Designing a minibinder for a Mesorhizobium HEPN AbiU2-like protein

The target is a HEPN AbiU2-like domain-containing protein from an unclassified Mesorhizobium.

Target sequence: MNDETEQLLAYLTADPTGQLHDGLGLVDRYLEAVERQHALMFDAWRQKRYKRALVELHFFLIAIDRVKDGIVLASNVLGTEMASHVGALDLSAYKRARDHFEHIEDRLYGSRKNALKKIEEAGNERTIHYGLSAEDKSFRWSDQKIDVSEEFLSSFLSWAAEAKAIANRSI

Starting binder, the initial reference: EPAFVSEYTVRAKDPAGGPMRVATVLLSVPEETLRALGVTAFDLVELAEELGDDEAITLDDIRAYLAR

Co-folded model of the target and the binder:
Amino acid sequence: MNDETEQLLAYLTADPTGQLHDGLGLVDRYLEAVERQHALMFDAWRQKRYKRALVELHFFLIAIDRVKDGIVLASNVLGTEMASHVGALDLSAYKRARDHFEHIEDRLYGSRKNALKKIEEAGNERTIHYGLSAEDKSFRWSDQKIDVSEEFLSSFLSWAAEAKAIANRSI
Amino acid sequence: EPAFVSEYTVRAKDPAGGPMRVATVLLSVPEETLRALGVTAFDLVELAEELGDDEAITLDDIRAYLAR
Repeated sequence: MNDETEQLLAYLTADPTGQLHDGLGLVDRYLEAVERQHALMFDAWRQKRYKRALVELHFFLIAIDRVKDGIVLASNVLGTEMASHVGALDLSAYKRARDHFEHIEDRLYGSRKNALKKIEEAGNERTIHYGLSAEDKSFRWSDQKIDVSEEFLSSFLSWAAEAKAIANRSI
Repeated sequence: EPAFVSEYTVRAKDPAGGPMRVATVLLSVPEETLRALGVTAFDLVELAEELGDDEAITLDDIRAYLAR
């Protein structure tokens, strides 16, 4: 029996509901996508292809959320070390940014609760969707912002790698 | 490389009496500069239609447009 088979058997014994296995599967599926979409976003941004950069940013935020969901799912069957680790990185602003992309039409034309501000002059109007700041490598909407720098990417990847390490030593 | 780029939906009256124009516009020029140069929402729509899909309107683009 090889090490990979032995590890799977340990997971099955410790994880009868499959939440740990399925959670770590989401991490493995989407972690490379986090890196890929981040690189594509900055490649487009550097070339001044801003609409393309925004599309890749949206996909980067999706991948982040899938990895986070996988780690949270795995944590449901692990102890306090994993629970503390999950809580050490607050990704709520990144989820709100993803939600902004996915609900932009409602924020422009629909619900007054989340409506975007309009600039009106002489019967004309402008409504701001998105902002990209090169100065601090941030994405901005309304009065909110998130760090999308290489430094944030490194922190996220380290957080995910430590979550996997905690999971492996908890079996 | 601009410090900040914003994406807008712009709705502008055609000064020639045509239908309302609507465009998605990328802009790297501060609002106060637009105001000082007398740039209208309609000017922004025309400029955006001349540029490539991904391109932001720059100060050079505005100056070239106004010089016509």

All structures and binding effects described here are computed predictions, not measurements.

The first mutant is Ala3→Ile/Lys13→Glu/Asp53→Asn/Asp54→Ser, all in binder loops. Ala3 pairs backbones with target Ala134, Lys13 meets target Gly123 and Asn124, and the aspartates contact the target's Arg49–Arg52 stretch. The set yields a binder predicted to grip less firmly than the reference, which stays. Ile3 and Glu13 keep their backbone hydrogen bonds, but Asn53 and Ser54 largely let go, a plausible cause of the loss.

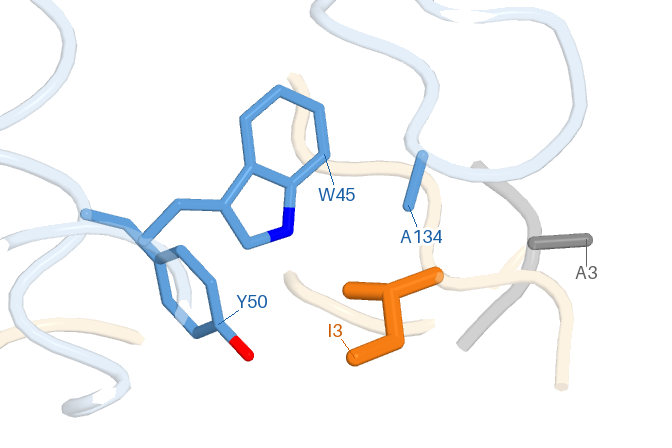
Ala3→Ile near target Trp45, Tyr50 and Ala134, with the old side chain gray, the new one orange and target residues blue. These views use one predicted model apiece and draw its polar contacts as dashes; only those that persist from model to model count as bonds in the text.

Ala41, in the binder's second helix, rests against target Asn124. Once Ala41→Asn is introduced, the modelled interaction strengthens, and this mutant becomes the reference. Asn41 keeps that contact and hydrogen-bonds to the target's Glu125 backbone and Arg126. Its amide probably helps by engaging polar groups that a methyl cannot.

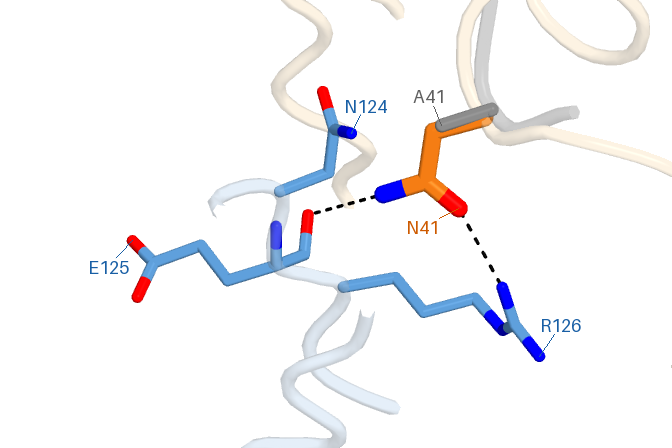
Ala41→Asn beside target Asn124, Glu125 and Arg126.

Glu7, in the binder's first strand, lies against target His129 and Tyr130 and pairs with their backbone. With Glu7→Ala, the binder is predicted to bind worse, so glutamate stays. Alanine preserves the pairing but loses the packing against His129, suggesting that side-chain reach matters here.

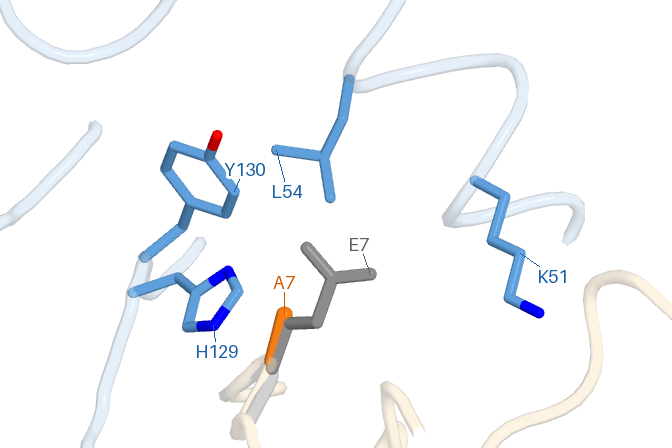
Glu7→Ala with target His129 and Tyr130.

Leu34→Phe enlarges a residue of the binder's first helix that only grazes target Arg126. The predicted complex seems just as tightly bound, and leucine is retained. The ring settles against Arg126, but binder Arg35 now lies near that same positive charge, perhaps cancelling any benefit.

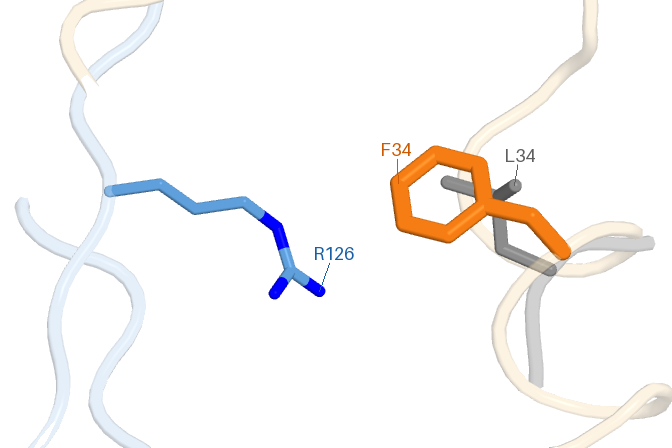
Leu34→Phe next to target Arg126.

Tyr8→Val/Val10→Trp/Ala12→Thr/Asp54→Trp changes three first-strand residues lying along target Asn124–Ile128, plus the loop aspartate that forms a salt bridge with target Arg49. The binder's expected grip loosens, and the reference stands. Thr12 hydrogen-bonds to target Asn124, but Val8 loses target Thr127, and Trp54 gives up the salt bridge and hydrogen bonds. Either loss could contribute.

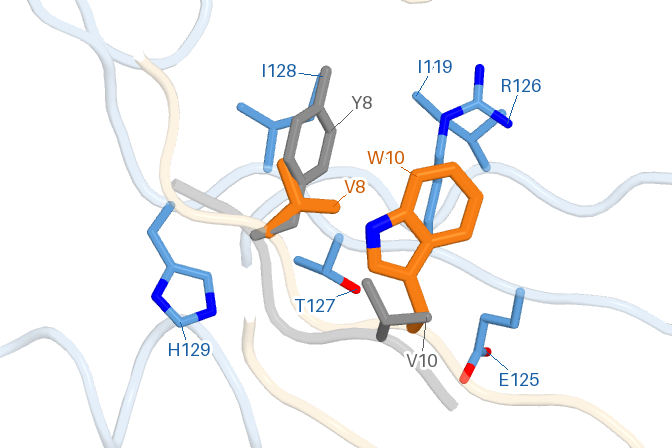
Tyr8→Val/Val10→Trp along target Arg126, Thr127 and Ile128.

Binder loop residue Asp53 holds target Lys51 through a backbone hydrogen bond and a salt bridge. Once Asp53→Trp is introduced, the computed interaction persists at about the same strength, and the substitution is not kept. Of the two links only the hydrogen bond survives, so this salt bridge appears dispensable.

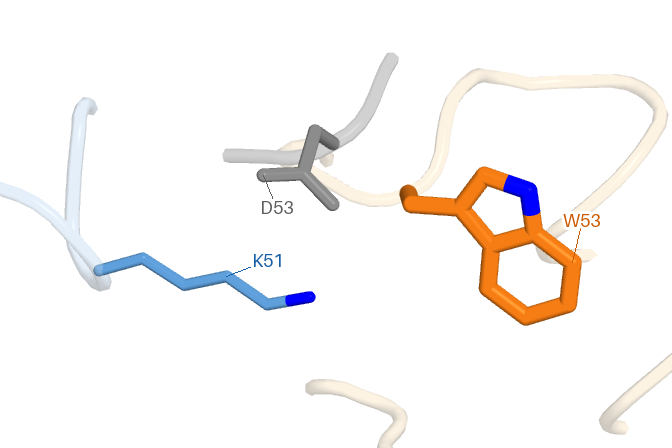
Asp53→Trp beside target Lys51.

Met20→Pro alters a binder loop position with no lasting target contact. The mutant is predicted to bind about as well as before, leaving the reference unchanged. Proline also stays clear of the target, which probably explains the result, although binder Glu7 gains a hydrogen bond to target His129.

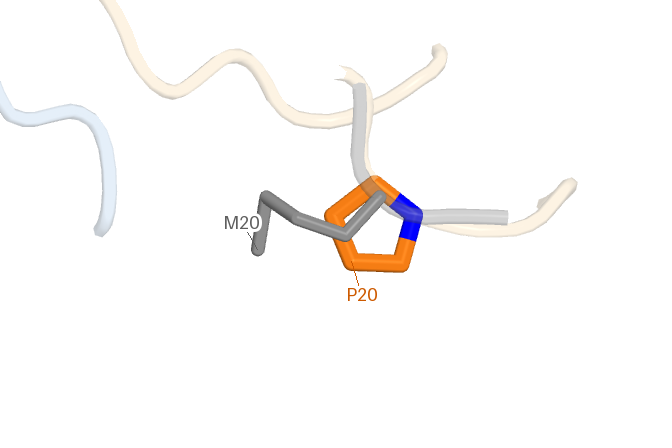
Met20→Pro, with no target residue near enough to show.

Phe4, in the binder's first strand, leans on target Leu132 and Ser133. With Phe4→Tyr, the modelled complex seems just as tightly bound, and phenylalanine stays. Tyrosine covers the same residues plus target Gly131, and its hydroxyl apparently adds little.

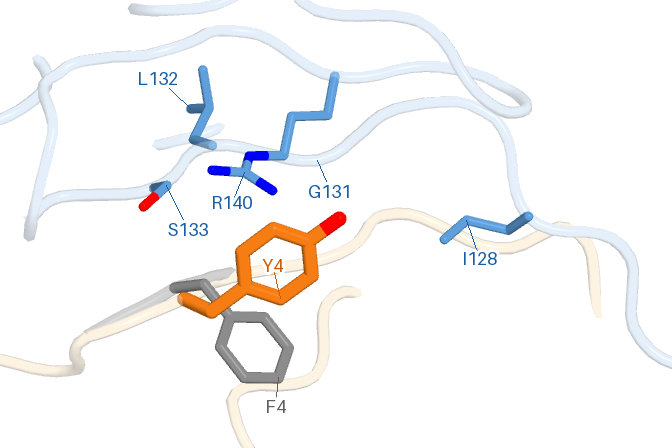
Phe4→Tyr over target Gly131, Leu132 and Ser133.

Pro2→Ile/Tyr8→Val/Val10→Asn/Asn41→Glu replaces a loop proline that skims the target, two strand residues along target Arg126–Ile128, and the asparagine bonded to target Glu125 and Arg126. It yields a binder predicted to grip less firmly and is set aside. Ile2 gains contacts with target Trp45 and Tyr50, and Asn10 still meets Arg126. However, Val8 retains only Ile128 and Glu41 lacks the asparagine's hydrogen bonds, losses that may outweigh the gains.

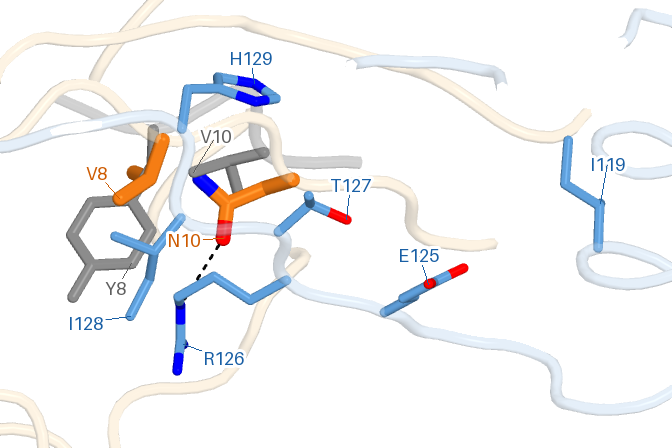
Tyr8→Val/Val10→Asn along target Arg126, Thr127 and Ile128.

Arg11→Tyr/Glu31→Lys/Leu34→Ala/Arg35→Phe spans the binder's first strand and first helix. Arg11, Glu31 and Arg35 form salt bridges with target Glu125, Arg126 and Glu121 respectively, while Leu34 brushes Arg126. Once the set is introduced, the predicted interaction weakens sharply, and the reference stands. The mutant cannot be placed reliably, so its contacts are unknown. Removing these charge pairs together, while putting lysine near target Arg126, may be responsible.

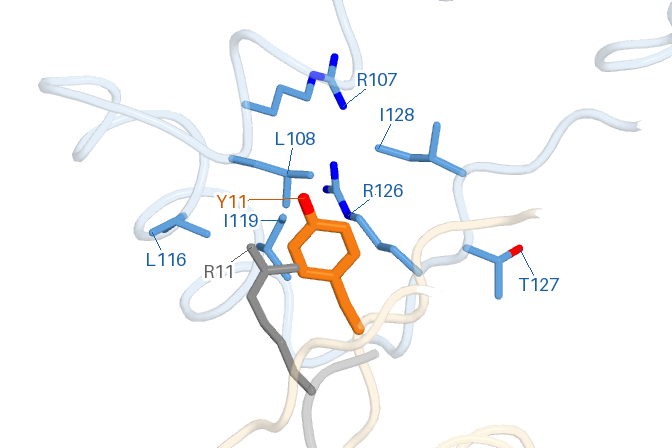
Arg11→Tyr with target residues including Ile119, Arg126 and Thr127.

In Pro2→Leu/Val5→Ser/Arg11→Ile/Asp53→Gln, the replaced proline touches the target only lightly, first-strand Val5 meets target Tyr50 and Leu132, and the charged residues pair with target Glu125 and Lys51. The binder ends up binding far worse in the prediction and is dropped. Its position on the target is too uncertain for contacts to single out a cause.

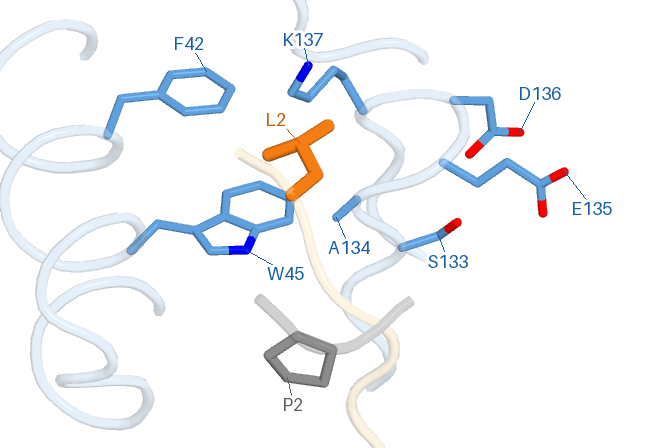
Pro2→Leu, overlaid on the reference pose, near target Trp45, Ala134 and Glu135.

Val5→Ser alone replaces the binder valine that sits against target Tyr50 and pairs backbones with target Leu132. The predicted complex seems far more loosely bound, so valine stays. Again no dependable binding arrangement emerges. A small polar serine probably cannot replace valine's nonpolar contact with the tyrosine ring, and this substitution could suffice to explain the preceding mutant.

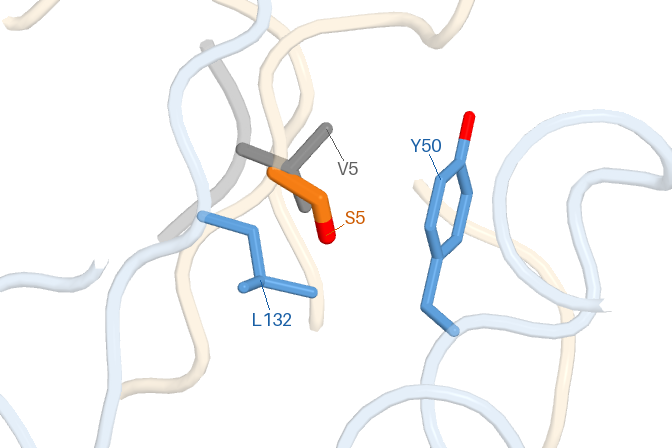
Val5→Ser with target Tyr50 and Leu132.

Phe4→Ile removes the binder ring lying on target Leu132 and Ser133. It yields a binder expected to grip just as firmly, and is not carried forward. Isoleucine contacts target Ser133 and Arg140, while binder Ala3 gains a backbone hydrogen bond to Ser133. An aromatic ring therefore seems optional here.

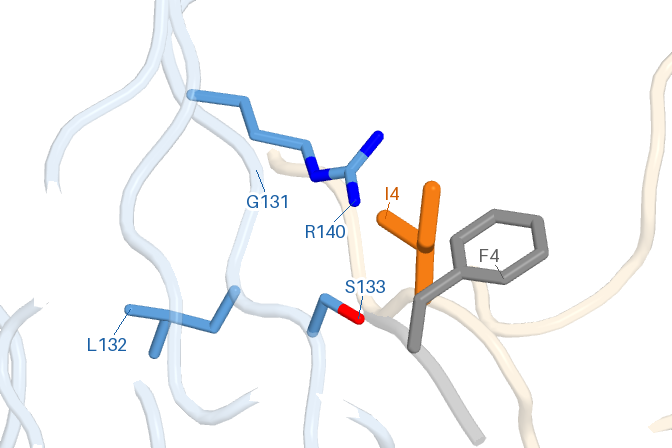
Phe4→Ile near target Leu132, Ser133 and Arg140.

Ser6, in the binder's first strand, touches target Ile128. Once Ser6→Asn is introduced, the computed interaction strengthens, making this the new reference. Asn6 still touches Ile128, binder Glu7 gains a hydrogen bond to target His129, and binder Phe4 loses contact with target Ser133. The same hydrogen bond appears with Met20→Pro without benefit, so the contacts do not clearly explain the gain.

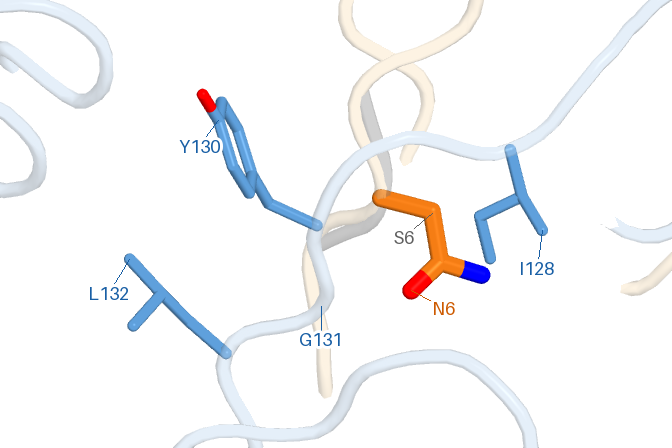
Ser6→Asn near target Ile128, Tyr130 and Gly131.

Ala3→Lys changes the binder loop residue paired with the backbone of target Ala134. Predicted binding is about as good as before, and the reference stays. Lysine keeps the pairing and reaches target Glu135, but forms no salt bridge, perhaps why it adds little.

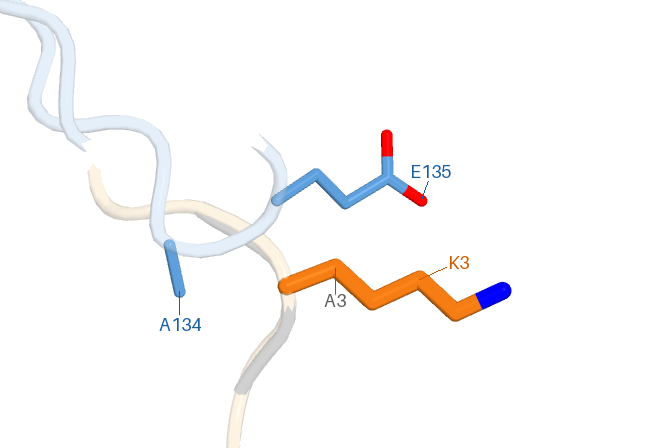
Ala3→Lys beside target Ala134 and Glu135.

In Arg11→Asn/Leu34→Ala/Asn41→Asp/Glu55→Arg, the first three original residues meet target Asn124–Arg126, while loop residue Glu55 has no regular partner. The modelled complex seems just as tightly bound, and the set is not adopted. Asn11 keeps its backbone pairing with target Glu125 but loses the salt bridge. Asp41 forms one with target Arg126, possibly compensating, and neither Ala34 nor Arg55 holds the target.

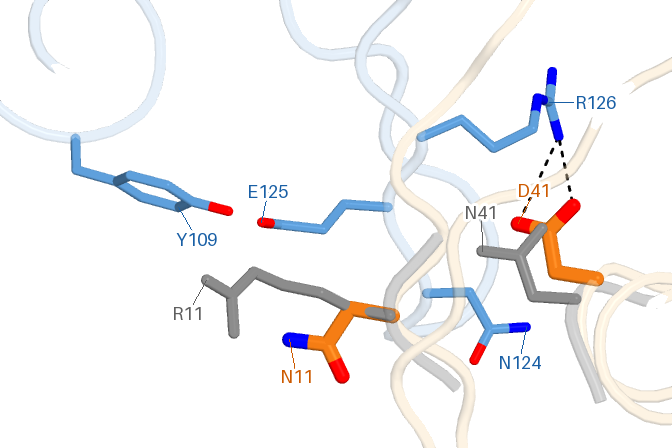
Arg11→Asn/Asn41→Asp around target Asn124, Glu125 and Arg126.

Glu1→Ser/Ala3→Ser/Leu51→His/Ala56→Val lies entirely in binder loops. Glu1 and Leu51 make no persistent target contact, Ala3 pairs with target Ala134, and Ala56 rests on target Tyr50. The set yields a binder predicted to grip more firmly, which becomes the reference. Ser3 extends its backbone pairing to target Glu135, Val56 stays on Tyr50, Ser1 grazes target Lys48 and His51 remains unengaged. Elsewhere, binder Leu26 leaves Tyr50, and binder Asn41 bonds to the backbone of target Ile119 instead of Glu125. Longer pairing and a larger nonpolar group on Tyr50 may both help, but no substitution can be credited alone.

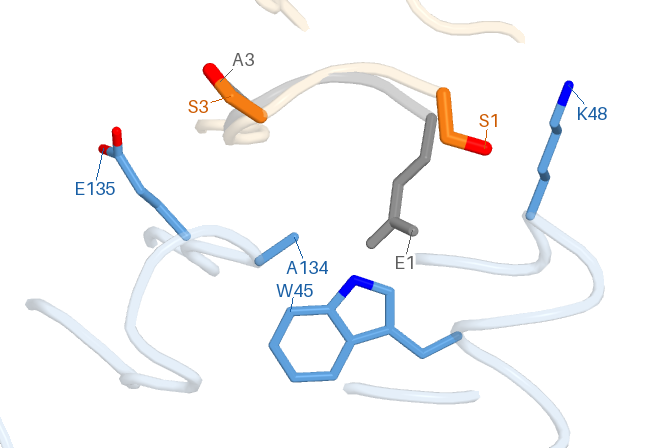
Glu1→Ser/Ala3→Ser near target Lys48, Ala134 and Glu135.

The best design overall carries Glu1→Ser/Ala3→Ser/Ser6→Asn/Ala41→Asn/Leu51→His/Ala56→Val. Its interface is modelled with confidence, and it is predicted to bind far better than the starting binder.

Final sequence: SPSFVNEYTVRAKDPAGGPMRVATVLLSVPEETLRALGVTNFDLVELAEEHGDDEVITLDDIRAYLAR

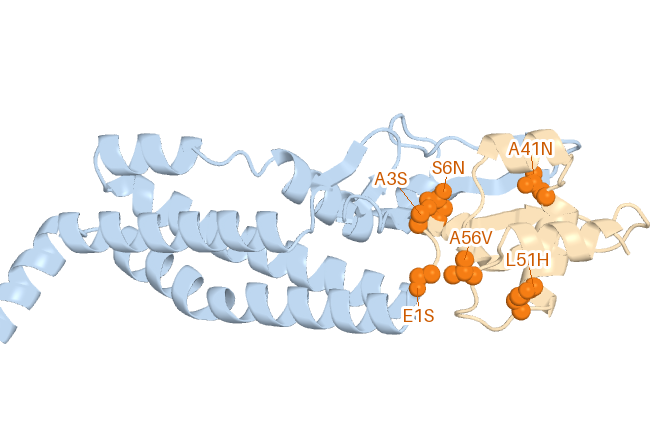
The final complex, with the target pale blue, the binder pale orange and side chains that differ from the start as orange spheres.

For this target, the predictions favor a binder whose first strand and flanking residues pair with the target backbone between Glu125 and Glu135. The clearest side-chain preference is for nonpolar valine at binder position 5, against target Tyr50, which binder Val56 also contacts. Along the strand, they prefer asparagine to serine at position 6, and glutamate to alanine at position 7, beside target His129. Around target Arg126, they favor a hydrogen-bonding asparagine at binder position 41, with aspartate tolerated in one combination. Binder Tyr8, Val10 and Glu31 also meet that arginine, and Asp54 holds target Arg49 and Lys51. These four seem worth keeping, though the evidence comes only from combined substitutions.

Binder positions 3, 4, 20, 34 and 53 accept the single substitutions tried with little predicted effect. The changes to avoid are a small polar residue at position 5, trimming Glu7, and combinations that shrink Tyr8, displace Asp54 or remove the charge pairs of Arg11, Glu31 and Arg35 together.